# A minibinder and a plasmid maintenance toxin

The target was a plasmid maintenance toxin/cell growth inhibitor from Glomeromycetes.

Target sequence: MNKLSSRLKKGSWSLSKAPVLRSSILFPNGFPQKGEIYQINFSPSRGKEIKEIHPGLVVSNNIQNEYGHYVIVAPITSTLKRERLFELIISPSFKNGLEKRSKILLNQIRSIDKRRLAKYLGQVEPEVMFEVRKKIDLVLD

Starting binder: MTAEEEMKQIYKRGFKAKNRFTAAKAEVLVELEDFVEENGMSTEKYDKVAEAFEEIENELFKIMNILQDLLEEVIEEEEEEEEEE

The two are predicted to dock like this:
């Protein structure tokens, strides 16, 4: 049984019935915090089933994360490819909850409704978060 | 100004524009979803707006990928010239 497994289900449909609201069970620390990884529904459509659920890293500051209606996330995808300039390779670990070698897509960060965060997976290592900040700073000044 | 510095500047401008768009998308959709629900309206038009926003956002990500390709090409060309010396 993997970290997504409880009755989050193999079925994408289970997400439509899960609480979209922020709860202590959904958010271990009361709200999504910078450095946390979640399974995220990247499709906001409600009338169509669209399977755009995959991991994402919360990169927004914790004031926005606690009080705002949306957070800023970087998508994470599994990969065997090399690290591009605005990407960061991350190895799976118990702490971060990823199952495969992946990359964080910092050139594709986006704002997303907190209600789209479906399942907490874990937290990136501090050195990974340091590198994320460095690469974001390169593009923001 | 070097080609690398110029290309980084172009990338930063595109990145900022993309970020403004994704924030606007999120804000509009949160408010529109709440409005539709509060007024008991069909979600059909909300879904069309959401889908259109996603399409534009995906095109912006394609642009960011192309700009990344160009910046990497500029960096690689400078590295090749240094190695040929």
């Amino acid at each position: 049984m993997n970290k997504l497994s409880s009755r989050l289900k193999k079925g994408s449909w289970s997400l439509s019935k899960a609480p979209v609201l922020r709860s202590s069970i959904l958010f271990p620390n009361g709200f999504p915090q910078k450095g946390e990884i979640y399974q995220i529904n990247f499709s906001p459509s409600r009338g169509k089933e669209i399977k755009e659920i995959h991991p994402g890293l919360v990169v927004s500051n914790n004031i926005q994360n606690e009080y705002g209606h949306y957070v800023i996330v970087a998508p994470i995808t599994s990969t065997l490819k090399r690290e591009r300039l605005f990407e960061l390779i991350i190895s799976p670990s118990f702490k971060n909850g990823l199952e495969k070698r992946s990359k964080i897509l910092l050139n594709q960060i986006r704002s997303i409704d907190k209600r789209r965060l479906a399942k907490y997976l874990g937290q990136v290592e501090p050195e990974v978060m340091f590198e994320v900040r460095k690469k974001i700073d390169l593009v923001l000044d | 100004m070097t080609a690398e510095e110029e290309m980084k500047q172009i990338y930063k401008r595109g990145f900022k524009a993309k970020n403004r768009f994704t924030a606007a998308k999120a804000e509009v959709l949160v408010e529109l979803e709440d409005f539709v629900e509060e007024n008991g309206m069909s979600t059909e038009k909300y879904d069309k707006v959401a889908e259109a926003f996603e399409e534009i956002e995906n095109e912006l990500f394609k642009i960011m990928n192309i700009l990344q390709d160009l910046l990497e090409e500029v960096i690689e060309e400078e590295e090749e010239e240094e190695e040929e010396e």

All structures and outcomes here were predicted by computer, and none was measured in an experiment.

## The arginine contacts

The first candidate carried E33V and E37I. In the starting binder, E33 formed salt bridges with target R46, R115 and R116, and E37 with R46. Together, the mutations severely impaired predicted binding, leaving no reliable model of the complex. Hydrophobic side chains probably suited this charged cluster poorly, though their separate effects were unknown.

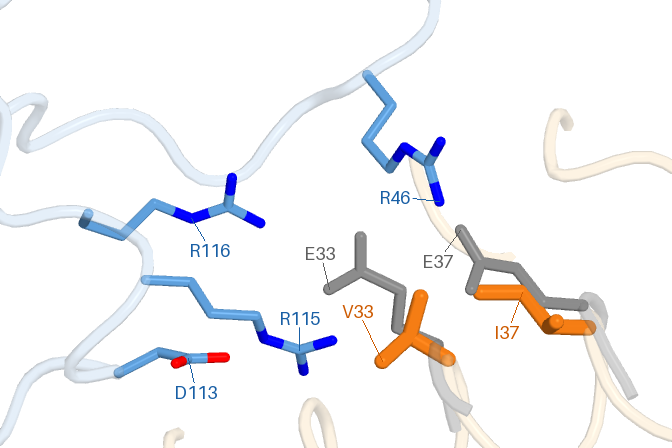
E33V and E37I overlaid on the earlier pose, with old side chains gray, new ones orange, and target R46, D113, R115 and R116 blue. The close-ups each come from a single predicted structure, whose polar contacts are dashed; a bond that most other predictions lack is treated as absent in the text.

D34E and D69P altered binder aspartates that paired with target R115 and R84, respectively. In this variant, modelled binding was far weaker than in the current lead, still the starting design, and the pose was uncertain. Proline may have disrupted the second helix, but D34E could also have contributed.

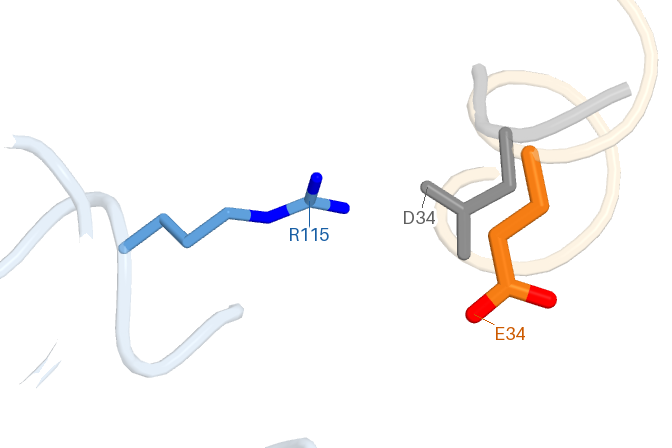
D34E overlaid on the earlier pose, beside target R115.

## The hydrophobic patch

F15Y added a hydroxyl to a binder ring resting against target N107, I109, V139 and L140. Predicted binding fell steeply. No dependable pose emerged, but burying a polar group in this largely nonpolar patch was plausibly costly.

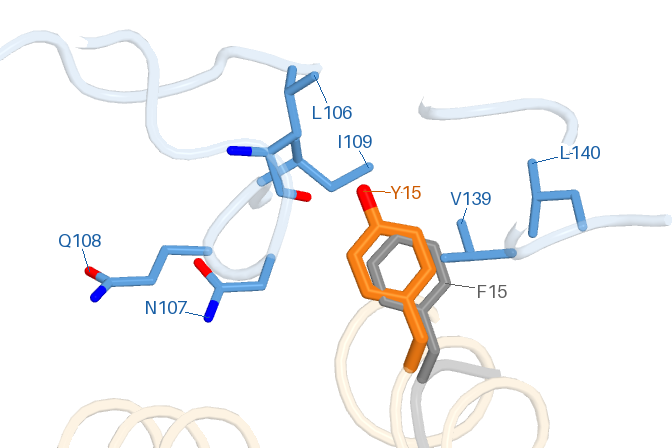
F15Y overlaid on the earlier pose, among target N107, I109, V139 and L140.

## The target's P44 loop and R110 strand

E51R reversed the charge of a binder residue that only grazed target S45 and K48. The complex was predicted to form about as readily as before, and the mutation was not kept. R51 merely brushed S45, suggesting a peripheral position.

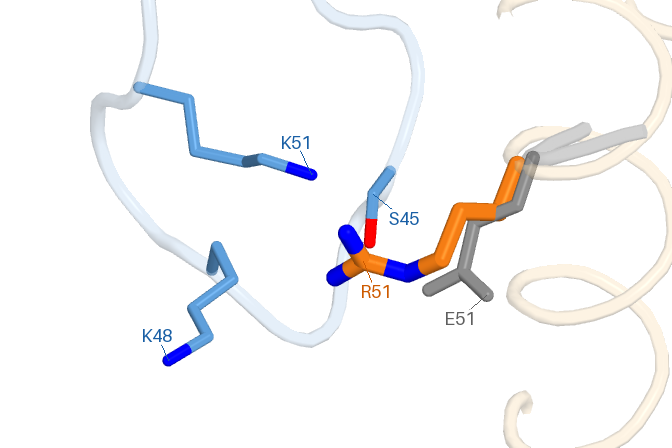
E51R near target S45, K48 and K51.

Binder D47, replaced in D47G, lay against target R46 and hydrogen-bonded to the backbone of R46 and G47. The mutation greatly impaired computed binding, and the binder could not be placed reliably. Glycine may have both removed a grip on the loop and loosened the helix.

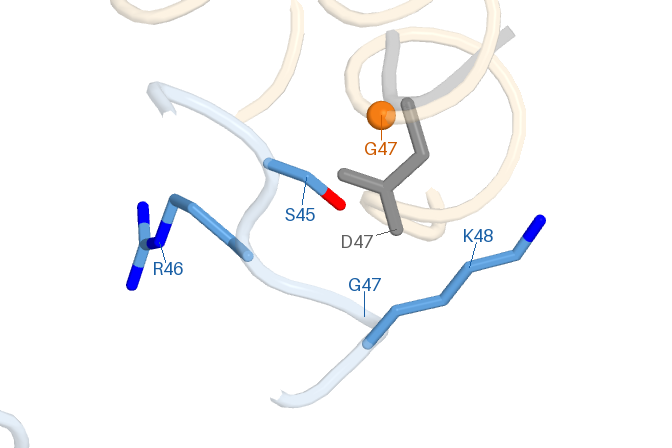
D47G overlaid on the earlier pose, beside target S45, R46, G47 and K48.

F61Q exchanged a binder ring covering target Q108 and R110 for an amide. This candidate's predicted association was far weaker than the current lead's. Its contacts were uncertain, but glutamine probably could not reproduce phenylalanine's broad, nonpolar fit.

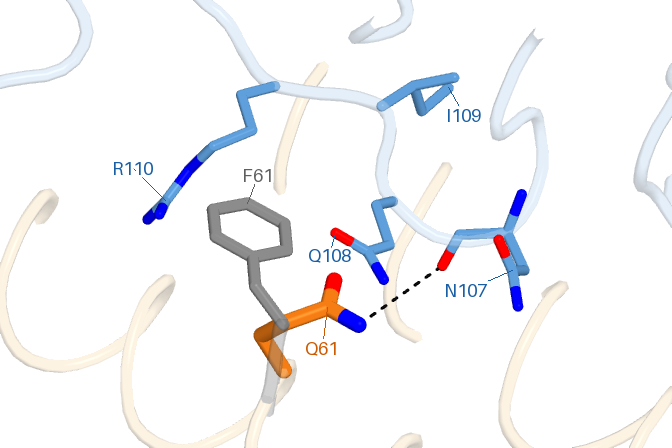
F61Q near target N107, Q108, I109 and R110.

Y46F and E54D came together. Binder Y46 hydrogen-bonded to the backbone of target P44 and leaned on R46, while binder E54 rested on P44. Modelled binding dropped sharply, with no trustworthy pose. The missing hydroxyl, the shorter acid, or both could have been responsible.

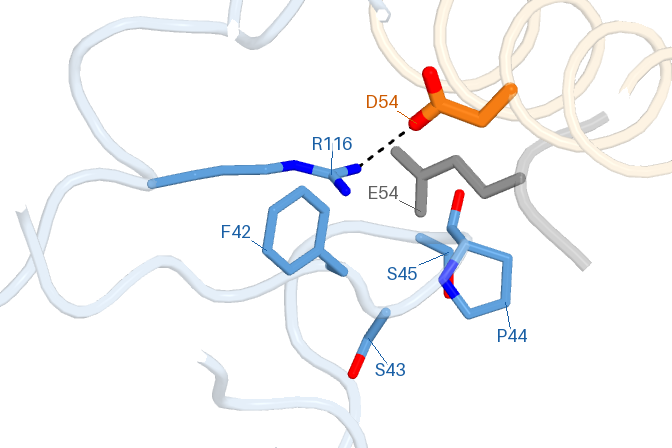
E54D near target F42, S43, P44 and S45.

Y11R and F61Y changed two binder aromatics, the former touching target F86 and V139, the latter Q108 and R110. The complex was predicted to form much less readily, and its geometry was unresolved. Either the new charge or the added hydroxyl may have disturbed nonpolar packing.

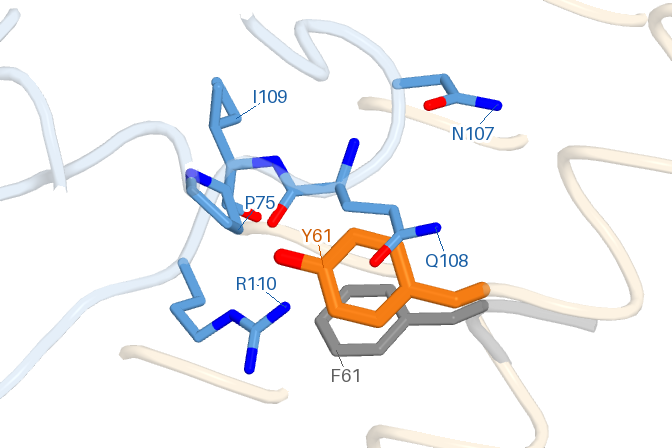
F61Y overlaid on the earlier pose, near target P75, Q108 and R110.

E57Q neutralized a binder glutamate lying against target R110. This mutation strongly impaired predicted binding and yielded no credible arrangement. Since the shape hardly changed, attraction to the arginine may have mattered, although the starting model showed no salt bridge there.

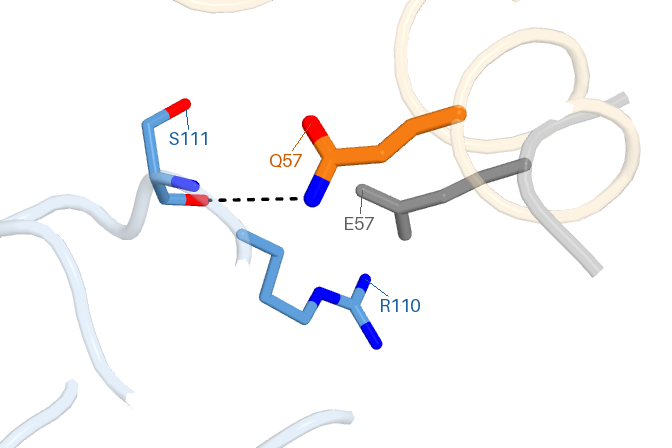
E57Q beside target R110 and S111.

E37Y replaced one of the binder glutamates paired with target R46. Computed binding was about as strong as in the current lead, which was retained. Y37 settled against target L15, while binder E33 and Y46 lost their packing against R46. The E37 salt bridge thus seemed dispensable, or offset by the new contact.

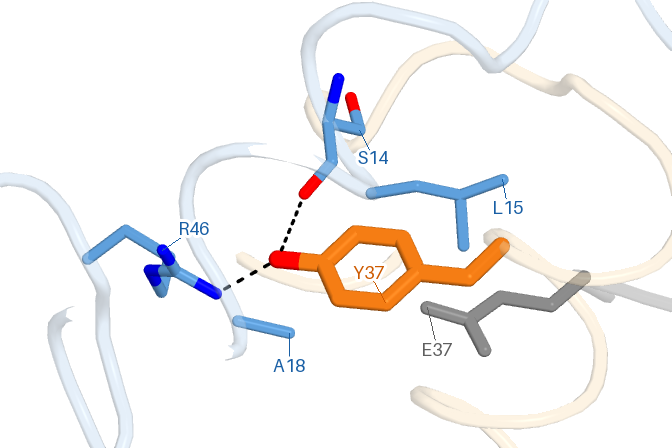
E37Y with target S14, L15, A18 and R46.

E54Q removed the charge but preserved the length of a binder side chain resting on target P44. Predicted binding rose, and this candidate became the current lead. Q54 still touched P44, and binder D47 lost its hydrogen bond to the target G47 backbone, so the contacts did not explain the gain. A neutral amide may have been easier to bury beside proline.

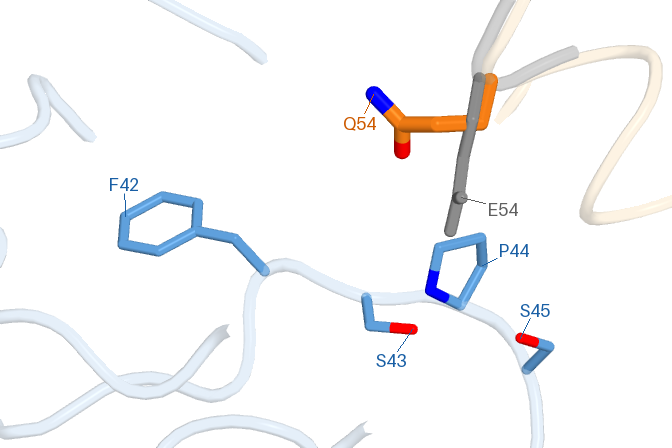
E54Q beside target F42, S43, P44 and S45.

## The target's Y70 surface and C-terminal end

E27K reversed the charge of a binder residue that both packed against and hydrogen-bonded to target Y70. The complex was expected to form about as readily, and E27 stayed. K27 only skimmed Y70; elsewhere, binder D47 regained its bond to target G47, and binder Q68 lost its packing against target R84. The glutamate's contact apparently contributed little.

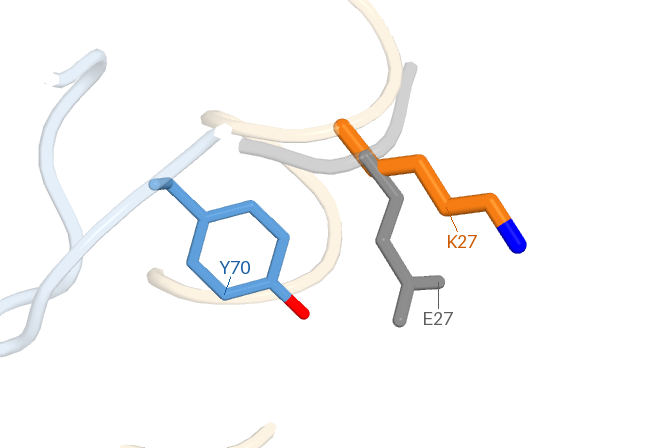
E27K beside target Y70.

K12R was paired with E33K. Binder K12 touched target V139, while binder E33 now bridged to target K17 and R115, close to the like-charged D113. The pair greatly impaired modelled binding. R12 contacted V139 and L140 and hydrogen-bonded to the V139 backbone, but K33 scarcely reached R115. Lost salt bridges and repulsion were the likelier cause, though neither mutation was tested alone.

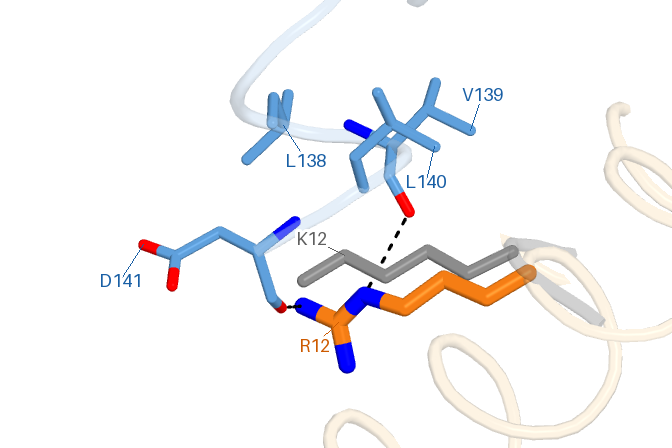
K12R with target L138, V139, L140 and D141.

V30I and D47N altered binder residues touching target H69 and D113, and S45 and R46, respectively. Predicted binding was stronger in this variant, which became the current lead, retaining Q54. I30 kept its neighbors and also reached target Y70, while N47 lay against S45 and hydrogen-bonded to the R46 backbone. Fuller packing, the polar contact, or both may have helped.

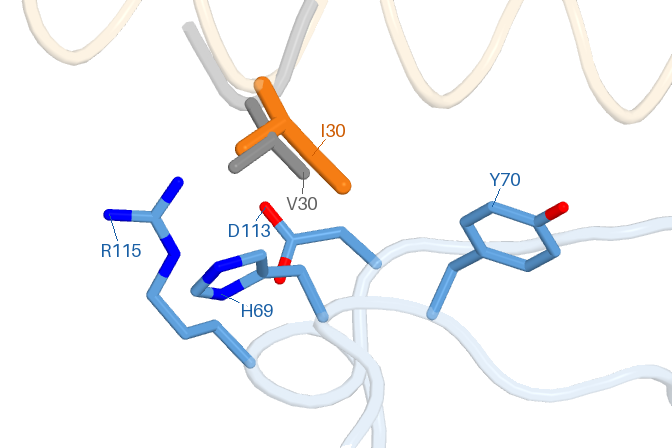
V30I among target H69, Y70, D113 and R115.

F15Y was then combined with E33D. Binder F15 sat against target I109, V139 and L140, and binder E33 paired with target R46 and R115. Computed binding fell far below the current lead's, without a reliable pose. F15Y alone had done likewise, so the effect of shortening the acid remained unknown.

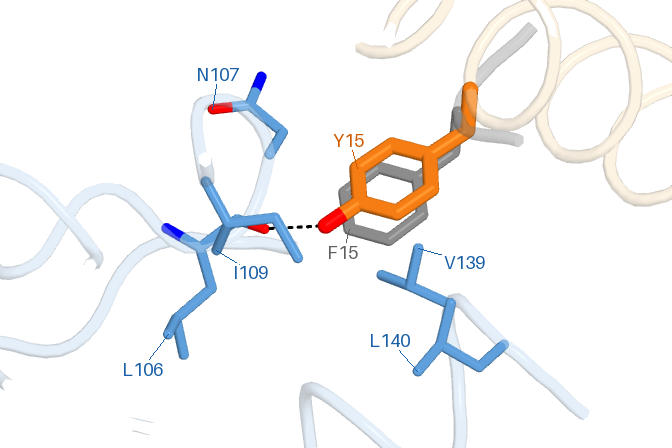
F15Y overlaid on the earlier pose, near target I109, V139 and L140.

A23I enlarged a binder alanine touching target Y70. The complex was predicted to form less readily. I23 still touched only Y70, so the contacts offered no clear explanation, although the branched side chain may have been crowded.

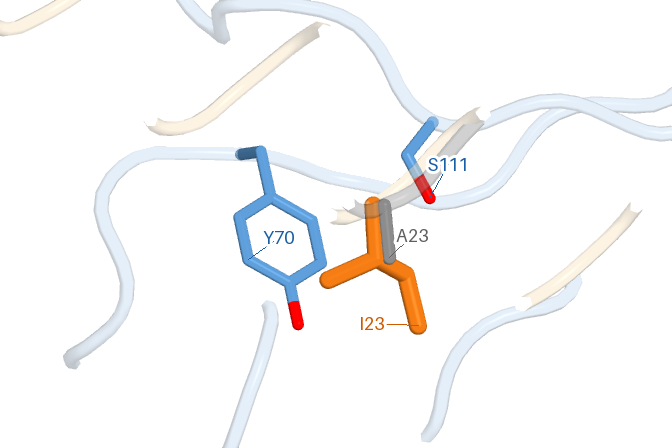
A23I beside target Y70 and S111.

A26T replaced a binder alanine nestled against target Y70 and S111. It severely impaired predicted binding, even though T26 kept both contacts, reached target I112 and hydrogen-bonded to the S111 backbone, while binder F15 gained contact with target N107. Threonine's bulk or lower helix propensity may have outweighed these additions.

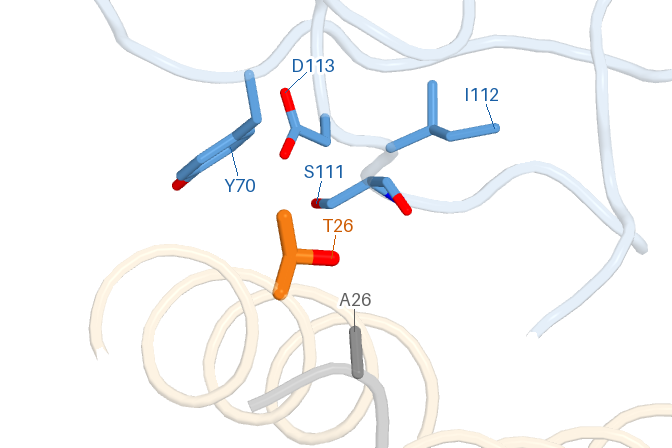
A26T among target Y70, S111, I112 and D113.

## The rim beside target S45

E51R was introduced into the current lead, where binder E51 now rested on target P44 and hydrogen-bonded to S45. Modelled binding was about as strong as before, and the mutation was not adopted. R51 made only glancing contact with target S45 and I50, while binder F15 picked up target N107. The position again appeared tolerant.

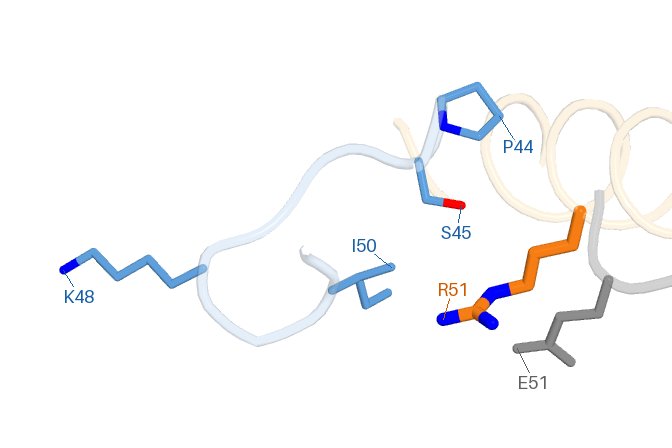
E51R near target P44, S45, K48 and I50.

## The interface as a whole

The best design carried V30I, D47N and E54Q. It was predicted to bind far better than the starting binder, with a confidently modelled interface.

Final binder: MTAEEEMKQIYKRGFKAKNRFTAAKAEVLIELEDFVEENGMSTEKYNKVAEAFQEIENELFKIMNILQDLLEEVIEEEEEEEEEE

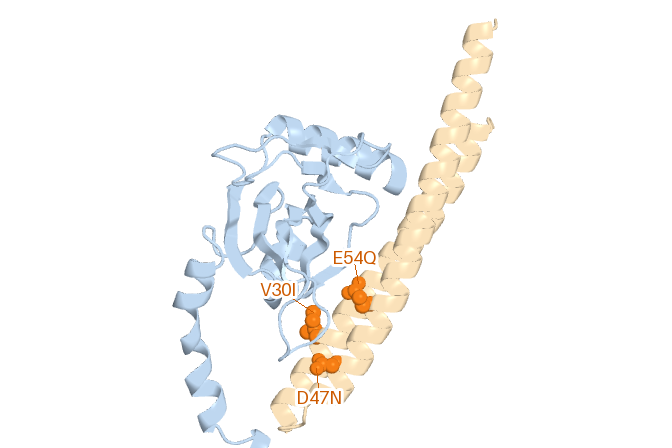
The final complex, with the target pale blue, the binder pale orange and the mutated side chains as orange spheres.

On the binder's first helix, the predictions favored phenylalanine at 15 against target I109, V139 and L140, and small alanines at 23 and 26 against target Y70. Paired mutations more tentatively supported isoleucine at 30 and glutamate at 33, the latter facing the target's arginines.

On the second helix, they favored a hydrogen-bonding asparagine or aspartate at 47 and neutral glutamine at 54 along the target's P44 loop, with glutamate at 57 and phenylalanine at 61 against target R110. Binder positions 27, 37 and 51 tolerated the single mutations tried.

The predictions argued against a hydroxyl on the ring at 15, branched side chains at 23 or 26, glycine at 47, and glutamine at 57 or 61, and probably against proline at 69 or losing the acid at 33. They also favored judging each acid by its neighbors, since the same change from glutamate to glutamine helped beside a target proline and hurt greatly beside a target arginine.